The target is a helix-turn-helix protein from Dinghuibacter, and the sequence used here may be just one domain of it. Its binding site spans several helices and an acidic C-terminal tail, with exposed hydrophobic side chains lying between charged ones.

Target sequence: MEEKDTIWLGKFAAHLAGLMEAKGMSQRRLATLSGISLGKINKVVHAKANLTLTTLRKLAEGLDLPPSKLLDFDAE

Starting design, a 75-residue minibinder: SKEEKKIIFAILDIIKAILLPILDILVAMYDKAEEEEKKEEGKKREKLEEEKKILSEITQIVINIQSIIFDIKRQ

Backbone model:
């Protein structure tokens, strides 16, 4: 994993946390709605797990957002 | 050099803006095809794996674009 991959993962995790906060959603609630384990959610939120297409799709479903919203965070 | 970075950033941002709506459409089509595959094992599974590969490549392109943009902003 290159340094820029780690940086990207950190920014994604921060964006995801912001989306969860906007929806008032806990990690446990997101795990329930997405079907992703709570442990996996915790790793993603702390930038400790690579994002796969499957994880992206499930997170988007759990948040009730289009997948593009999860990736739309470089405007900051 | 600053002017060149602004142009590169703008081009990459436009490409990302085009890819994001396409990704949404393709994911929706993939999810629908995945539901149908549960009834028609075999043929649809092979096709579904091809679609998954294409979606994974597009997703990676968006991630790579974002990484490049972050690198430019840090310079």

The binder began with helix 1 running past target R57, P67 and S68, and helix 2 past target L53, W8 and F73. All structures and binding outcomes described here came from computer prediction, not from measurement. Each variant was built on and compared with the template, meaning the best design up to that point.

## Variant 1: Y30D

Binder Y30, on helix 1, packed against target R57. With aspartate there, the design was predicted to bind worse, and the substitution was dropped. No reliable pose emerged. Aspartate could in principle pair with arginine, but that evidently did not make up for losing the broad aromatic ring.

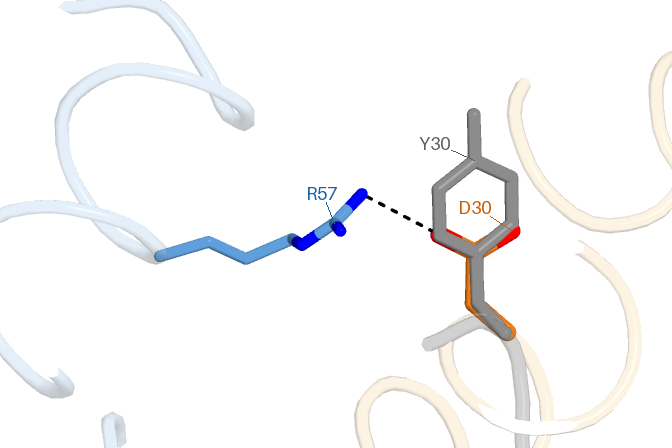
Y30D beside target R57, with the old side chain in gray, the new one in orange and target residues in blue. Dashes in these pictures mark polar contacts in a single prediction; only those that persist from model to model count as bonds in the text.

## Variant 2: D13G + Y30V + L55K

Binder D13 sat near the like-charged target D74, Y30 lay against target R57, and L55, on helix 2, touched target L53. Predicted affinity fell, so the template stood. The complex could not be modelled with confidence. Glycine can weaken a helix and the other substitutions reduce hydrophobic surface, so any of them might have been responsible.

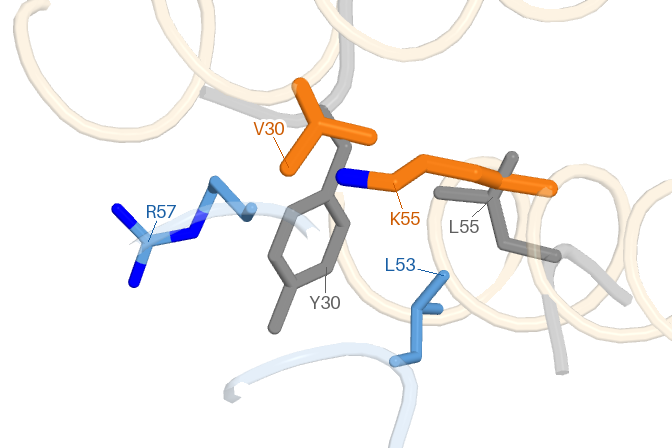
L55K and Y30V with target L53 and R57.

## Variant 3: D24Q + E34Y + L55Y

Binder D24 hydrogen-bonded to both the side chain and backbone of target S68, E34 formed a salt bridge with target R57, and L55 met target L53. This variant was also predicted to bind worse and was set aside. Its placement was uncertain, though removing well-paired carboxylates is a plausible cost.

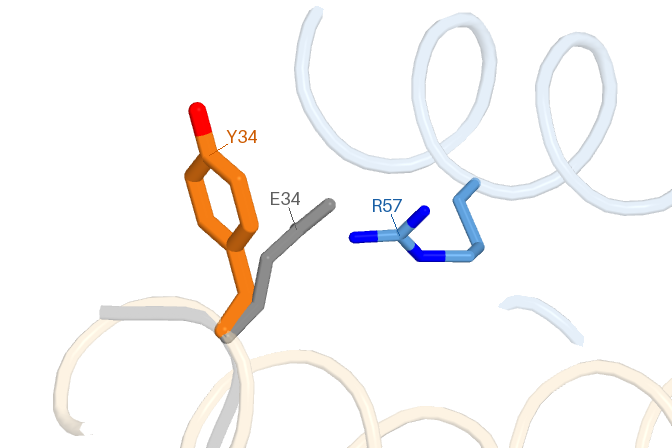
E34Y near target R57, with the variant laid onto the earlier design's pose.

## Variant 4: L20D

Binder L20, on helix 1, rested on target S68, L71 and D72. Predicted affinity rose, and this became the template.

D20 still touched target S68 but brought a negative charge close to target D72, hardly an obvious benefit. Elsewhere, binder L23 gained packing on target P67 and S68, and binder T59 took over from L55 against target L53. Binder K16 lost its salt bridge to target D74, and binder V62 left target L71. The smaller side chain may have let the helices settle differently.

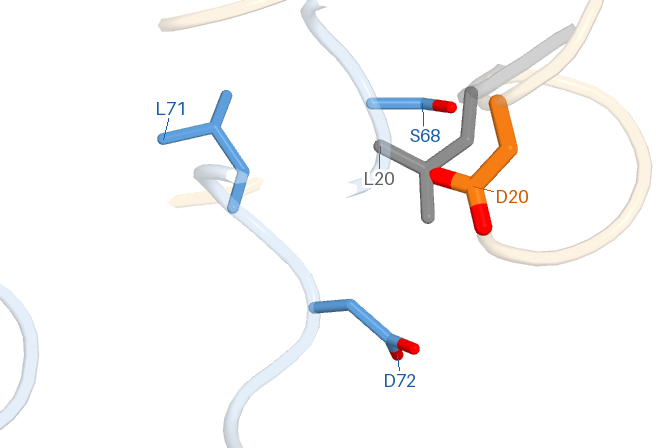
L20D with target S68, L71 and D72.

## Variant 5: L23F + D31T + R74S

Binder L23 packed on target P67, S68 and L71, D31 made a salt bridge with target R57, and R74 touched target I7 and A75. The combination was predicted to bind better and was carried forward.

F23 kept the leucine's partners and also reached target L56. T31 hydrogen-bonded to target R57, while S74 had no lasting contact. Binder E34 gained a hydrogen bond to target T54, I63 packed on target W8, and D71 paired with target K11. Fuller coverage of the hydrophobic patch by phenylalanine is an attractive explanation, but no substitution was tested separately.

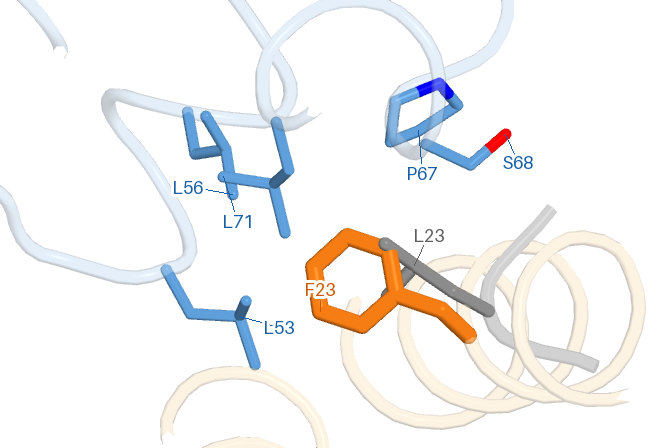
L23F among target L53, L56, P67, S68 and L71.

## Variant 6: D20Y + Y30L + I63K

In the new template, binder D20 touched target S68, Y30 lay on target L53, and I63 on target W8. Predicted affinity fell sharply, and the variant was discarded. With no trustworthy pose and changes on both helices, the cause could not be located from this result alone.

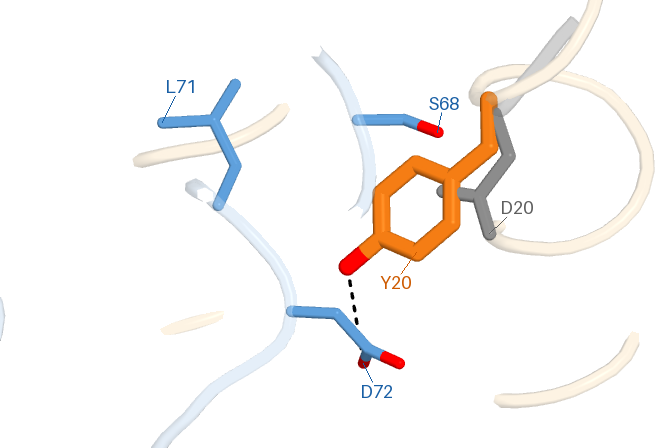
D20Y with target S68, L71 and D72.

## Variant 7: D20Y + Y30L + F70A

The same helix 1 substitutions, facing target S68 and L53, were joined by one at binder F70, which covered target K11, F73 and D74. Again the design was predicted to bind much worse and was not kept. It had no dependable pose. Alanine would remove most of the packing at 70, but the substitutions shared with variant 6 were equally suspect.

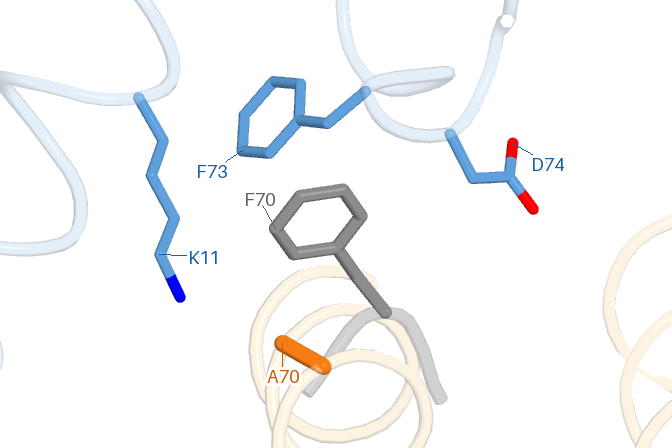
F70A near target K11, F73 and D74, with the variant laid onto the earlier design's pose.

## Variant 8: D20Y

Here only binder D20, next to target S68, was changed. Predicted affinity dropped steeply, leaving the template in place. No convincing complex formed in the model, perhaps because tyrosine was too bulky here. D20Y alone could therefore account for the previous two results, which said little about its companions.

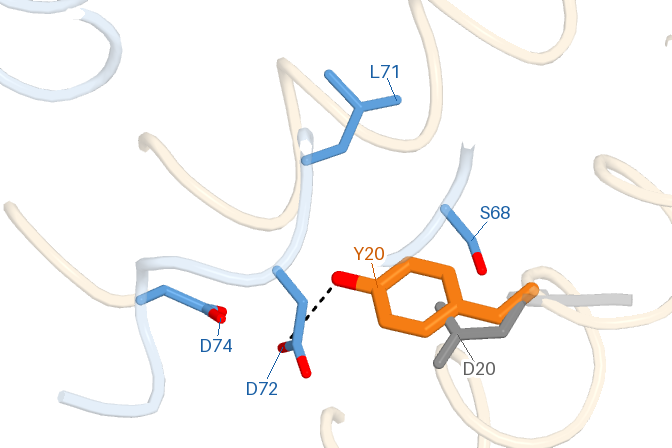
D20Y with target S68, L71, D72 and D74.

## Variant 9: I63K + S67F + F70A

Along helix 2, binder I63 packed on target W8, S67 grazed the same tryptophan, and F70 lay over target K11, F73 and D74. The variant was predicted to bind far worse and was rejected. Its pose was unresolved. Adding charge and bulk near target W8 while removing the ring at 70 may have spoiled the fit.

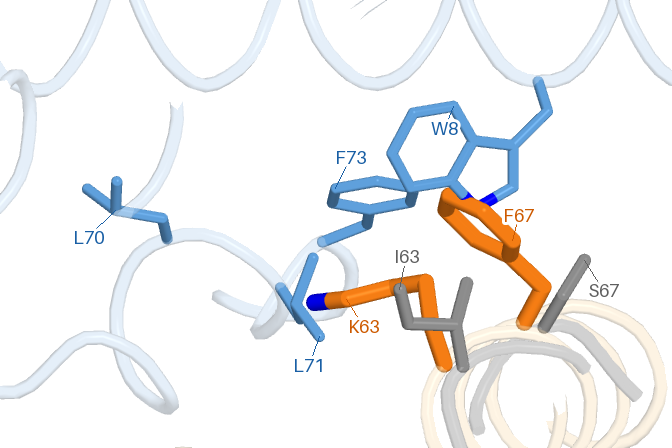
I63K and S67F with target W8, L70, L71 and F73, the variant laid onto the earlier design's pose.

## Variant 10: F23M + F70Y + K73R

Binder F23 sat against target L56, P67, S68 and L71, F70 against target K11, F73 and D74, and K73 formed a salt bridge with target D74. A large fall in predicted affinity followed, and the template was retained. The substitutions were chemically conservative, and without a credible pose there were no contacts to explain the loss.

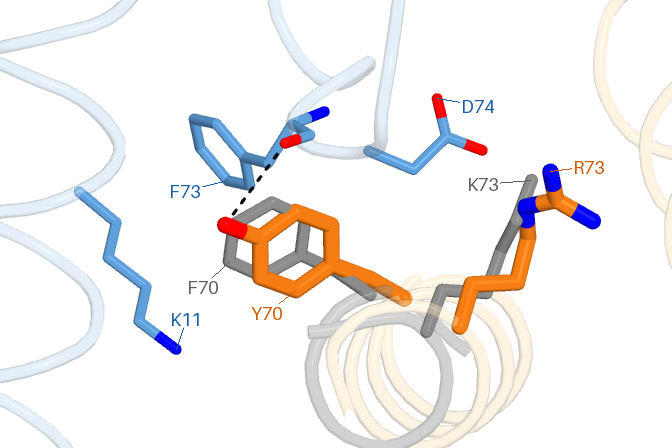
F70Y and K73R with target K11, F73 and D74.

## Variant 11: I63K

Binder I63, in contact with target W8, was now replaced on its own. The design was predicted to bind much worse, so lysine was not adopted. The model could not place the binder reliably. In this template, the hydrophobic branch may have been needed against the tryptophan, and its loss could also explain variant 9.

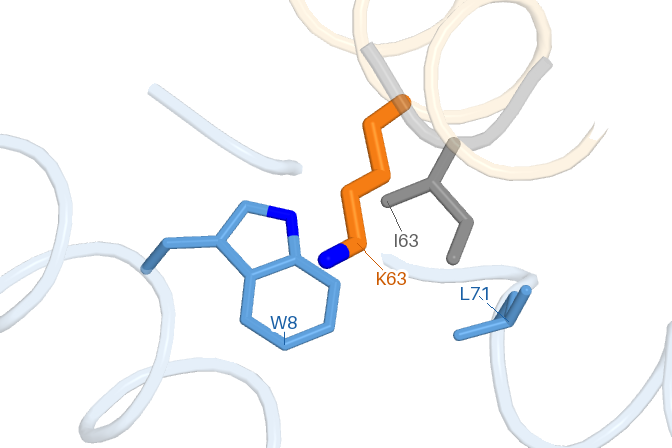
I63K with target W8 and L71.

## Variant 12: Q66M + F70V + D71S

Binder Q66 only brushed target L71, F70 covered target K11, F73 and D74, and D71 made a salt bridge with target K11. Predicted affinity rose, and all three substitutions entered the template.

M66 packed on target S68 and L71, V70 stayed on target F73 and D74, and S71 touched target E76. These positions no longer engaged target K11, and binder I63 came away from target W8. Methionine plausibly suited the exposed leucine better than glutamine, and serine removed a negative charge near the acidic tail, though their contributions could not be separated.

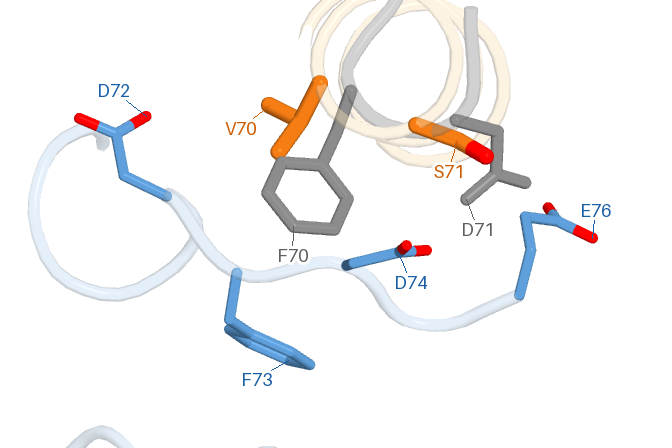
F70V and D71S with target D72, F73, D74 and E76, the old binder laid onto the new pose.

## Variant 13: D24L + S71H + S74M

Binder D24 touched target P67 and hydrogen-bonded to target S68, while S71 met target E76 and S74 skimmed target D74. The design was predicted to bind worse and was left behind.

H71 gained a hydrogen bond to target D74, and M74 packed on it. L24 kept target P67 but could not hydrogen-bond to S68, while binder F23 lost target L56 and V27 lost target P67. Loosening helix 1 probably outweighed the gains at the tail.

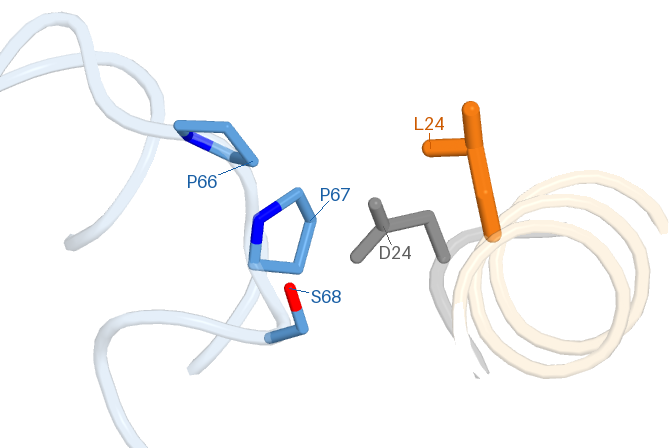
D24L with target P66, P67 and S68.

## Variant 14: F23M + D24N + T59Y

Binder F23 filled the patch around target L56, P67, S68 and L71, D24 bonded to target S68, and T59 touched target L53. Predicted affinity fell a long way, and the template was unchanged.

The binder shifted. N24 preserved the hydrogen bonds, but M23 reached only target L56 and L71. Y59 spread over target L51, T52 and L53 and bonded to the L51 backbone, while binder E34 swapped target T54 for R57. The larger tyrosine or the missing phenylalanine may have driven the move.

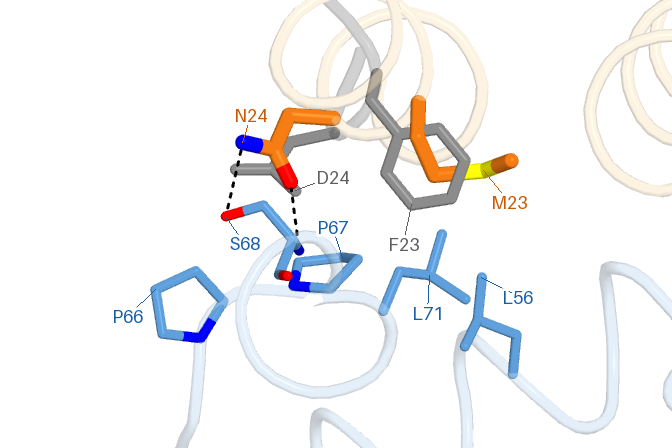
F23M and D24N with target L56, P66, P67, S68 and L71.

## Variant 15: I63K

Binder I63 by now rested on target L71 rather than W8. With lysine in its place, the design was predicted to bind better and became the template.

K63 packed on both target W8 and L71, and binder S71 gained a hydrogen bond to target D74. The same substitution had been very costly in variant 11. The intervening changes to helix 2 probably let lysine's long chain reach a tryptophan that isoleucine no longer touched.

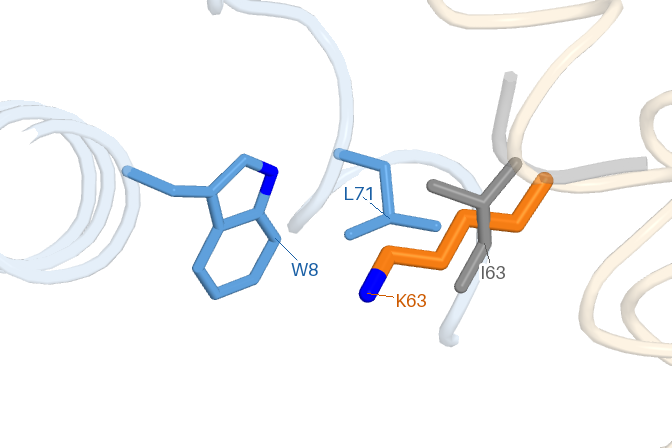
I63K with target W8 and L71.

## Variant 16: D20Y

Binder D20 lay against target S68, close to the like-charged target D72. Predicted affinity fell with tyrosine, less severely than in variant 8, and aspartate was kept.

Y20 touched both residues and hydrogen-bonded to target D72, but binder S71 lost its bond to target D74. Despite relieving the charge mismatch, the ring may have disturbed the tail. A preference for small size would fit the results for both leucine and tyrosine.

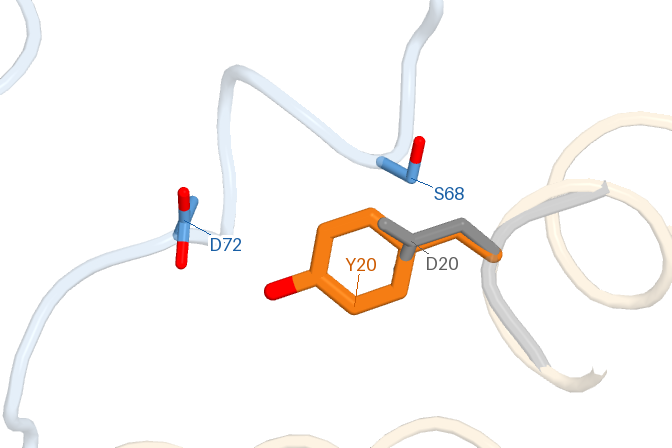
D20Y with target S68 and D72.

## What the target wants

The best design was variant 15, which had a confidently modelled interface and was predicted to bind far better than the start.

Final sequence: SKEEKKIIFAILDIIKAILDPIFDILVAMYTKAEEEEKKEEGKKREKLEEEKKILSEITQIVKNIMSIIVSIKSQ

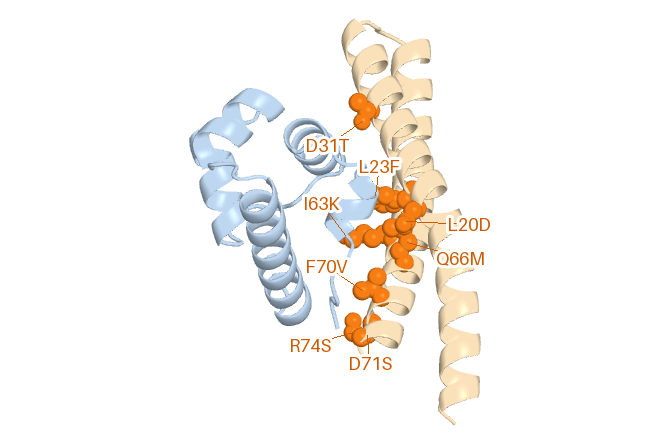
The final complex, with the target in pale blue, the binder in pale orange and side chains that differ from the start as orange spheres.

The predictions favored a hydrophobic center, with binder F23 against target L56, P67 and L71, supported by V27 and M66. Beside it, they favored a hydrogen-bonding residue such as D24 at target S68, and a compact one at binder position 20. Binder Y30 and T59 covered target L53, with T31 and E34 meeting target R57 and T54. Toward the tail, the best design used modest side chains, V70 on target F73 and S71 at target D74 and E76, while binder K16 paired with target D72. Many of these choices were only tested in groups, or not varied at all.

The predictions argued against tyrosine at binder position 20 and aspartate at 30, and, less directly, against giving up F23 or the hydrogen bonds at 24. Lysine at 63 was favored against target W8 only once the neighboring stretch of helix 2 had changed, so that choice should be judged together with its surroundings.